Q: The target is a bacterial FHA domain-containing protein, possibly just one domain of it, with this sequence: MVKLVLSFQGVLVREYALDRPVLTIGRHQENDIVIDHMGVSGTHARVAVDGQSVILTDLRSTNGTYVNGHRVTEAELRPNDWISIGKHILTFKAGAR

The starting minibinder has this sequence: PSKKEAWAVFGDLLEAEQKAQQKYEEAALFAPDFRQILIELEQGGDPEVILKKIKKLRKRFEKAMAKAKKKKAANGGNQ

Co-folded model of the target and the binder:
Amino acid sequence: MVKLVLSFQGVLVREYALDRPVLTIGRHQENDIVIDHMGVSGTHARVAVDGQSVILTDLRSTNGTYVNGHRVTEAELRPNDWISIGKHILTFKAGAR
Amino acid sequence: PSKKEAWAVFGDLLEAEQKAQQKYEEAALFAPDFRQILIELEQGGDPEVILKKIKKLRKRFEKAMAKAKKKKAANGGNQ
Repeated sequence: MVKLVLSFQGVLVREYALDRPVLTIGRHQENDIVIDHMGVSGTHARVAVDGQSVILTDLRSTNGTYVNGHRVTEAELRPNDWISIGKHILTFKAGAR
Repeated sequence: PSKKEAWAVFGDLLEAEQKAQQKYEEAALFAPDFRQILIELEQGGDPEVILKKIKKLRKRFEKAMAKAKKKKAANGGNQ
């Protein structure tokens, strides 16, 4: 199954299974992936699972969403891609199961 | 230098680079360098060696951003 692994300064914070068609990322508690940091927009980004494709979309965040160091509006994630939101890193993992 | 120190310094630089990407397209040219540092940190490389690389990248990055800032100011500041 596919997941996003959230870390801060090299320390694991949480793993999130991408078990729904759309998951939101942001500072507010109602997000599926909560990053409780002032540099993160309330609703910052979304991840959509469409078959075997995983699409990350920036939701007009204040500070941007970055994949492998590049600012993106939208990106198809590949295994081991790094999503940077401020100092937080979400790593895309696509295991065999 | 500790692994935690290298991560903290890298995190601060990464945040600065993200803010710079909002203002200066030249900042995005450094994305591969930032990715390489992150790879080395995650692989558990020698924190002293990695921290030296981060500091060298920071100097290069800050110099490039100062140049980009001067270029942008010159375009708008001649009044």

A: All the structures and effects discussed here are a structural model's predictions, plausible but untested by experiment.

Q: What does D12K, in the binder's first helix, do?

A: It is predicted to weaken binding greatly. Binder Asp12 forms a salt bridge with Lys87 in a target loop, and with lysine there the binder has no reliable placement. The swap probably turns an attraction into a repulsion between positive charges.

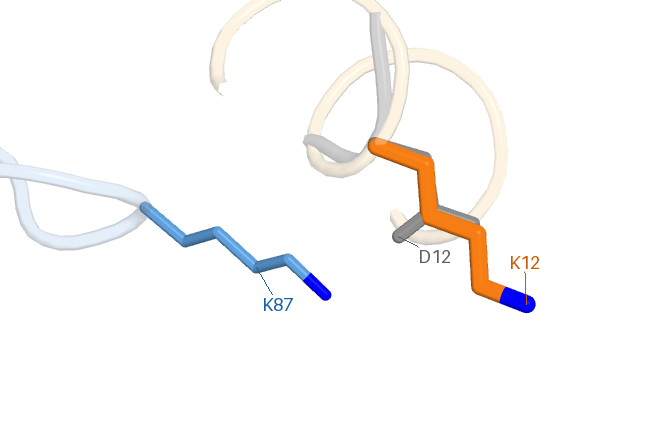
D12K laid onto the earlier design's pose near target Lys87, with the old side chain in gray, the new one in orange and the target residue in blue. Throughout, dashed lines are the polar contacts of just the one model drawn; the text counts only contacts that most of the models share.

Q: How about W7H, in the same helix?

A: This swap is expected to reduce affinity sharply. Binder Trp7 rests against the target's loop residues Gln9 and Gly10, whereas the histidine design has no confidently predicted position. The smaller, more polar ring may cover too little of that loop.

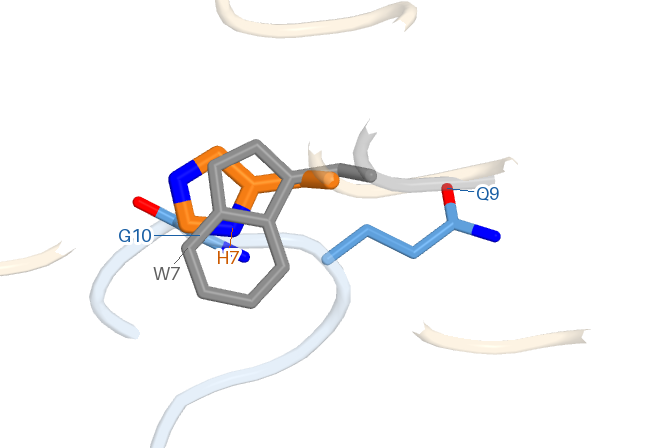
W7H beside target Gln9 and Gly10.

Q: And I39L, in the second helix?

A: Predicted binding stays about the same, so the starting design remains the incumbent. Neither isoleucine nor leucine keeps a steady contact with the target here, and the two are alike in size and hydrophobicity.

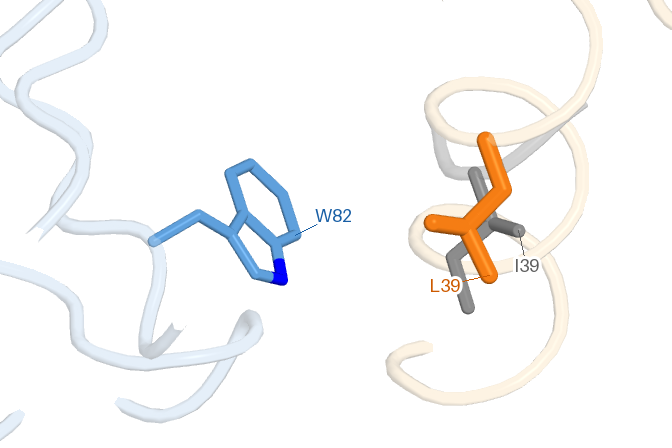
I39L with target Trp82.

Q: What happens with Q22V, in the first helix?

A: It is expected to leave affinity essentially unchanged and is not kept. Binder Gln22 lies against target Asn63 and hydrogen-bonds to its backbone. Valine gives up the bond but still touches Asn63, as binder Lys19 now does too. Either the bond is worth little or the new packing offsets its loss.

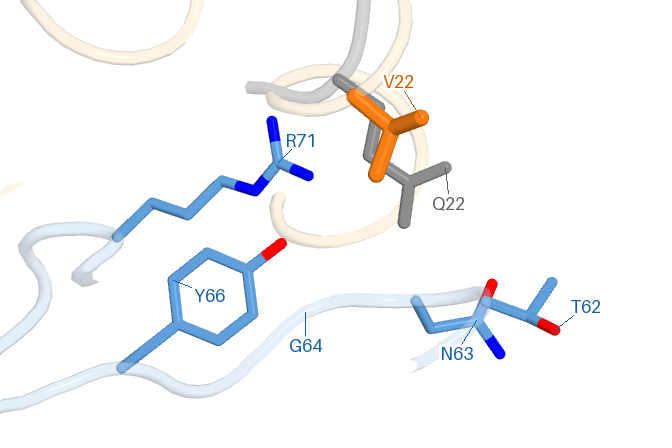
Q22V among target Thr62, Asn63, Gly64, Tyr66 and Arg71.

Q: How does E42R, in the second helix, fare?

A: This swap is predicted to weaken binding. Binder Glu42 only grazes the target's strand residues Trp82 and Thr91, while arginine makes a hydrogen bond to Thr91. The contacts don't explain the decline, but they show that an added hydrogen bond need not improve a design.

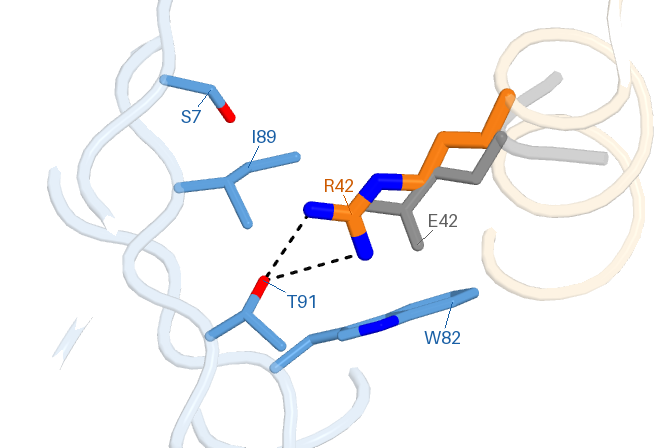
E42R with target Ser7, Trp82, Ile89 and Thr91.

Q: What about R35S, also in the second helix?

A: R35S is expected to enhance affinity, and this design becomes the incumbent. Binder Arg35 leans on target Asn68 and Trp82. Serine stays against Trp82 and adds hydrogen bonds to it and to the backbone of Asn68. A short hydroxyl side chain seems to suit these close polar partners, and it has less flexibility to lose on binding than arginine.

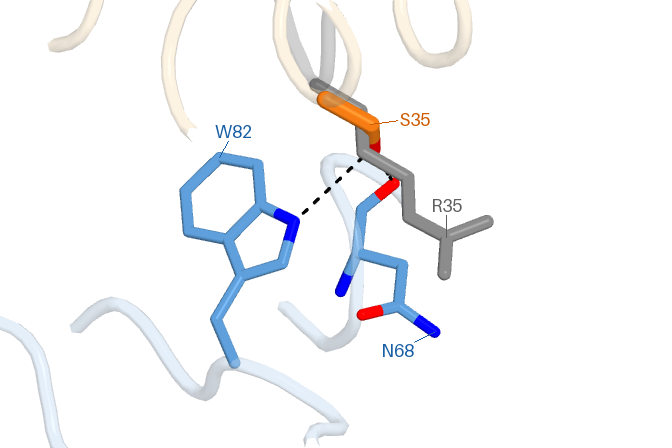
R35S beside target Asn68 and Trp82.

Q: With Ser35 in the binder, what does E42L do?

A: It is predicted to weaken binding substantially. Binder Glu42 just brushes target Thr91, and so does leucine, so the contacts offer no explanation. One possibility is that a hydrophobic side chain is unfavorable where so little target surface covers it.

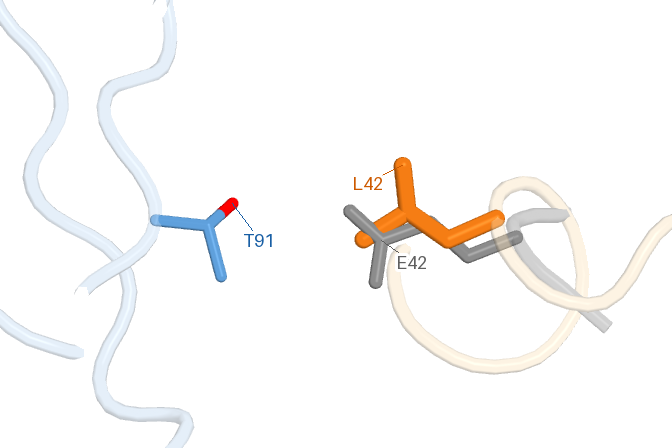
E42L near target Thr91.

Q: And E42N at the same position?

A: Expected affinity hardly moves, and the incumbent keeps Glu42. Asparagine has no lasting contact with the target, which suggests that neither the negative charge nor the faint touch on target Thr91 is essential.

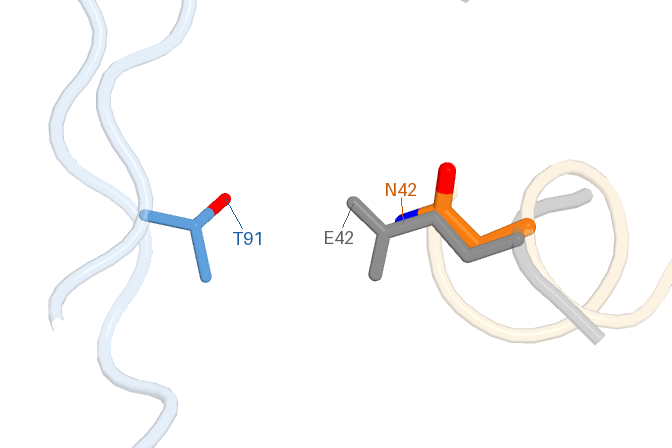
E42N near target Thr91.

Q: What comes of W7Y?

A: The swap is expected to reduce affinity by a wide margin. The fit of binder Trp7 against target Gln9 and Gly10 gives way to an uncertain placement of the whole binder. Tyrosine is aromatic and can donate a hydrogen bond, as tryptophan can, so those properties alone appear insufficient.

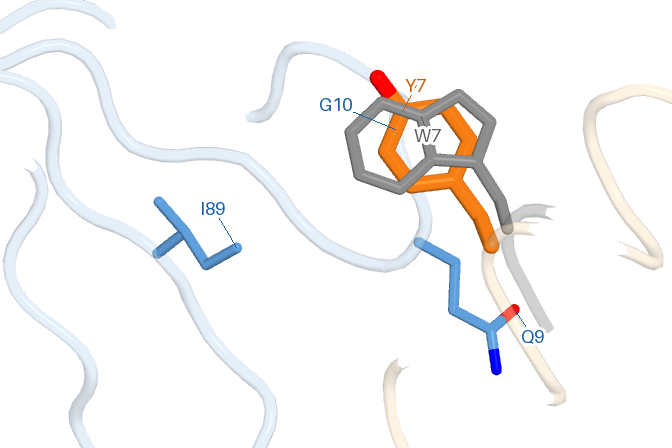
W7Y with target Gln9, Gly10 and Ile89.

Q: How does E42D compare with the incumbent?

A: It is predicted to weaken binding. Aspartate keeps the charge on a shorter side chain and loses the glancing contact with target Thr91. Asparagine loses that contact too without a penalty, so the cause is unclear.

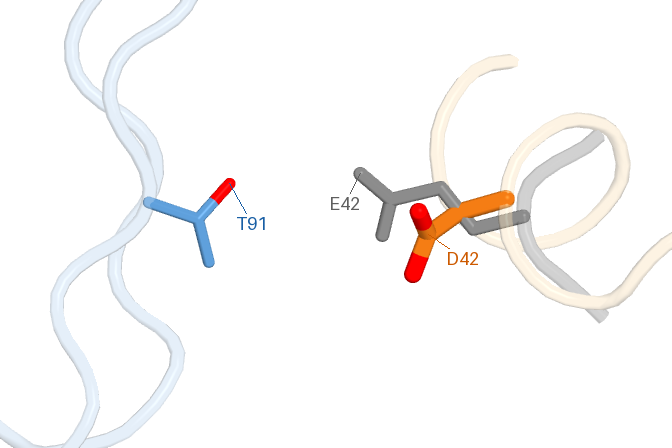
E42D near target Thr91.

Q: What is the effect of L38E, in the second helix?

A: This is expected to reduce affinity severely. Binder Leu38 nestles against Trp82 and Ile89, a hydrophobic patch on the target's strands, and the glutamate design has no dependable bound arrangement. Burying a carboxylate there would likely strip away its water without supplying an opposite charge.

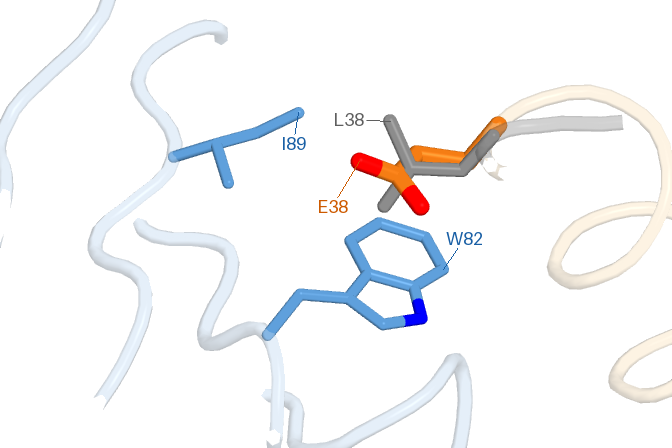
L38E beside target Trp82 and Ile89.

Q: What about Q22E?

A: It is predicted to weaken binding greatly. In the incumbent, Gln22 hydrogen-bonds to the backbone of target Asn63; with glutamate, the binder's position becomes uncertain. Since valine does without that bond at no apparent cost, the negative charge is the likelier cause.

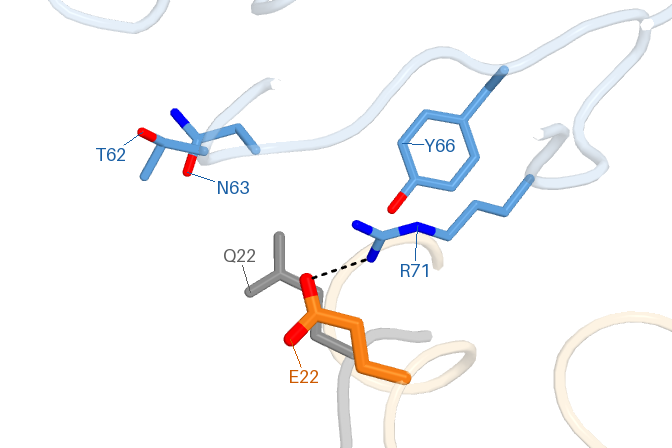
Q22E among target Thr62, Asn63, Tyr66 and Arg71.

Q: And L14P, in the first helix?

A: Proline here is expected to reduce affinity steeply. Binder Leu14 sits against target Trp82, and no trustworthy complex emerges after the swap. Proline lacks the backbone NH that a helix uses for hydrogen bonding, so besides removing a hydrophobic contact, it probably distorts the helix carrying much of the interface.

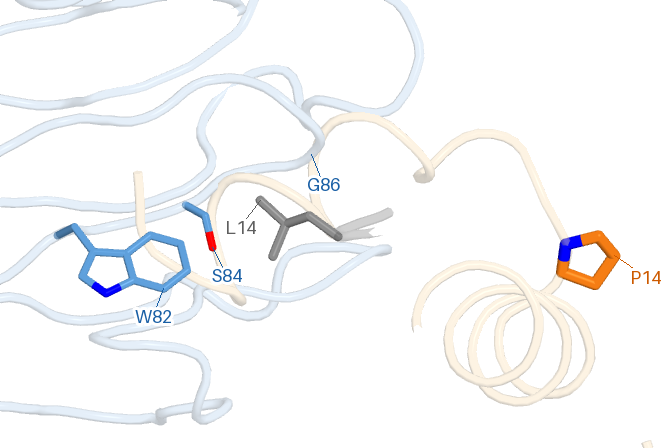
L14P laid onto the earlier design's pose, with target Trp82, Ser84 and Gly86.

Q: What does I39T do?

A: It is predicted to strengthen binding, giving a new incumbent with both R35S and I39T. Neither isoleucine nor threonine touches the target consistently, so direct contacts don't account for the gain. A smaller, more polar residue may suit this part of the binder, which would fit the neutral result with leucine.

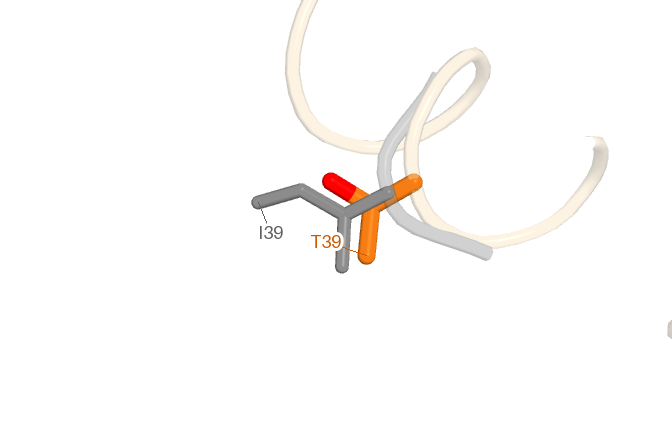
I39T, with no target residue close enough to be drawn.

Q: On that design, how does Q22R turn out?

A: No appreciable change in affinity is expected, and binder Gln22 stays. Arginine rests on target Asn63 in place of bonding to its backbone, and binder Ser35 loses its hydrogen bond to the backbone of target Asn68. Position 22 apparently tolerates polar, hydrophobic and positive side chains, with glutamate the exception among those tried.

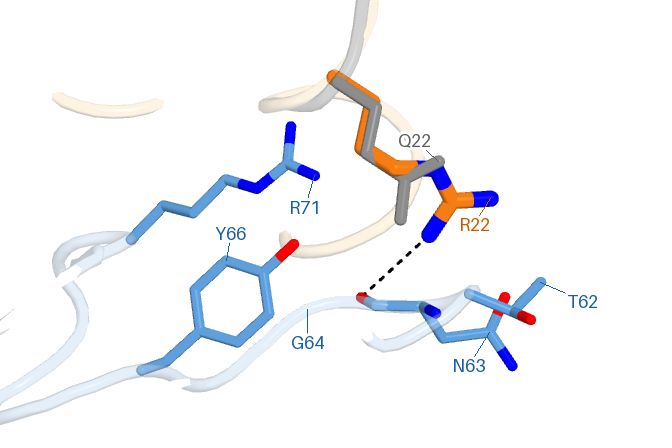
Q22R among target Thr62, Asn63, Gly64, Tyr66 and Arg71.

Q: What happens with E15N, in the first helix?

A: The swap is predicted to weaken binding markedly. Asparagine lies against target Lys87, as binder Glu15 does. Elsewhere, however, binder Gln18 loses its packing against target Gly86 and its hydrogen bond to that backbone, and binder Phe34 comes away from target Trp82. Those losses may contribute, as may the removal of a negative charge beside the lysine.

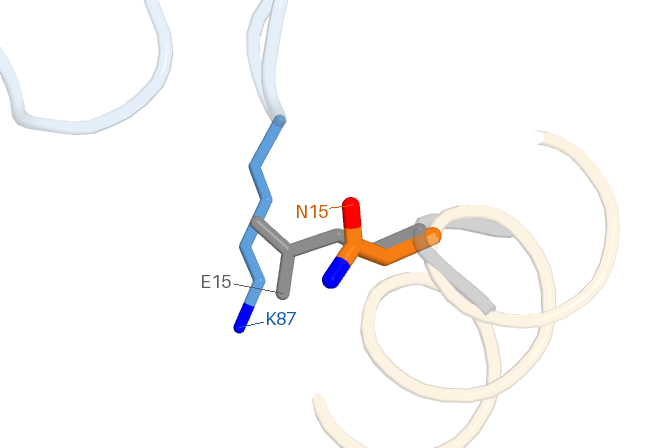
E15N beside target Lys87.

Q: And E15D?

A: It is expected to reduce affinity greatly as well. Aspartate retains both the charge and the contact with target Lys87, so the contacts leave the drop unexplained. Both replacements are one methylene shorter than glutamate, which suggests that reach matters here and charge alone is not enough.

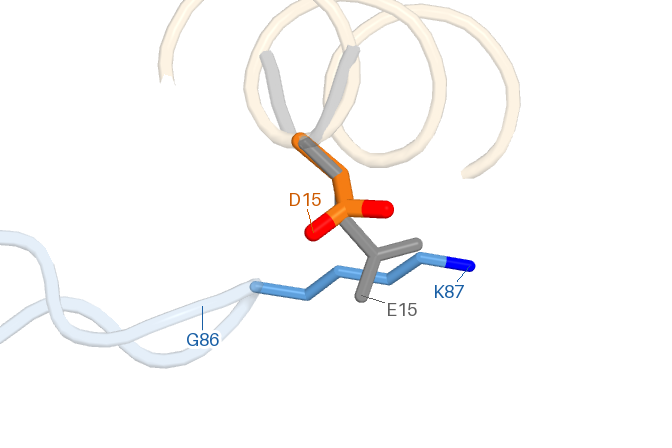
E15D with target Gly86 and Lys87.

Q: How does W7F fare?

A: Phenylalanine is predicted to weaken binding drastically. Without binder Trp7 against target Gln9 and Gly10, the complex again cannot be placed with confidence. Histidine, tyrosine and phenylalanine all have a single ring, so this loop seems to need the breadth or shape of tryptophan's fused rings.

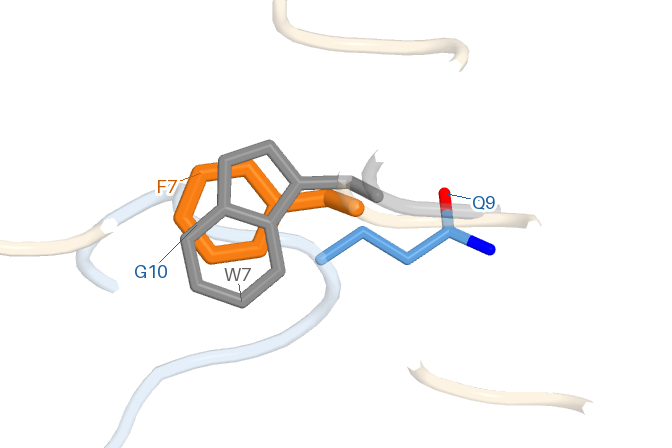
W7F beside target Gln9 and Gly10.

Q: What about E17F, in the first helix?

A: It is expected to enhance affinity and joins the incumbent. Binder Glu17 scarcely reaches Gly69 in a target loop, whereas phenylalanine settles against it. Glycine leaves its backbone accessible, which plausibly gives a flat ring a surface to lie on. The gain comes even though binder Gln18 loses its packing against target Gly86.

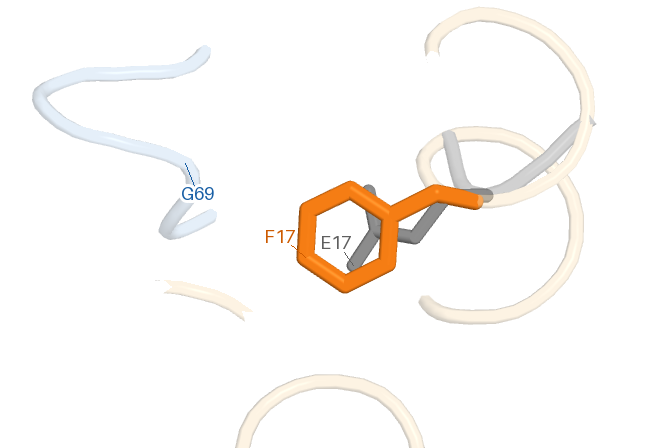
E17F beside target Gly69.

Q: Which design is best overall?

A: The one combining R35S, I39T and E17F, with this sequence: PSKKEAWAVFGDLLEAFQKAQQKYEEAALFAPDFSQILTELEQGGDPEVILKKIKKLRKRFEKAMAKAKKKKAANGGNQ

Together these swaps are predicted to strengthen binding greatly over the starting design, and the interface is modelled with confidence.

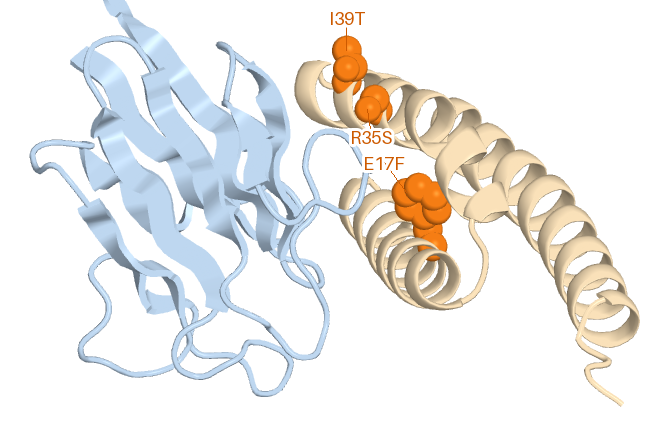
The whole final complex, with the target in pale blue, the binder in pale orange and the side chains that differ from the start as orange spheres.

Q: What does this target want from a binder?

A: On the binder's first helix, the predictions favor the broad ring of Trp7 against target Gln9 and Gly10, and acidic residues at target Lys87: Asp12 for the salt bridge and the longer Glu15 alongside. They also favor binder Phe17 over target Gly69. Binder Gln18 and Gln21 both lie against target Tyr66, with Gln18 hydrogen-bonding to target Tyr66, Ser84 and the Gly86 backbone, and Gln21 to the backbones of target Gly69 and Arg71, though no swap tests either glutamine.

Around target Trp82, the preferred design places the binder's hydrophobic Leu14, Phe34 and Leu38, the last also reaching target Ile89, together with the small, hydrogen-bonding Ser35. Binder Ala31 meets target Gly69 and His70, but like Phe34 it is untested. Threonine is favored at binder position 39 despite having no steady contact.

In the binder, the predictions argue against a positive charge at position 12, a smaller ring at 7, proline at 14, a shorter side chain at 15, and glutamate at 22 or 38. Even at the edge of the interface the choice counts, with position 42 favoring glutamate or asparagine over arginine, aspartate and especially leucine.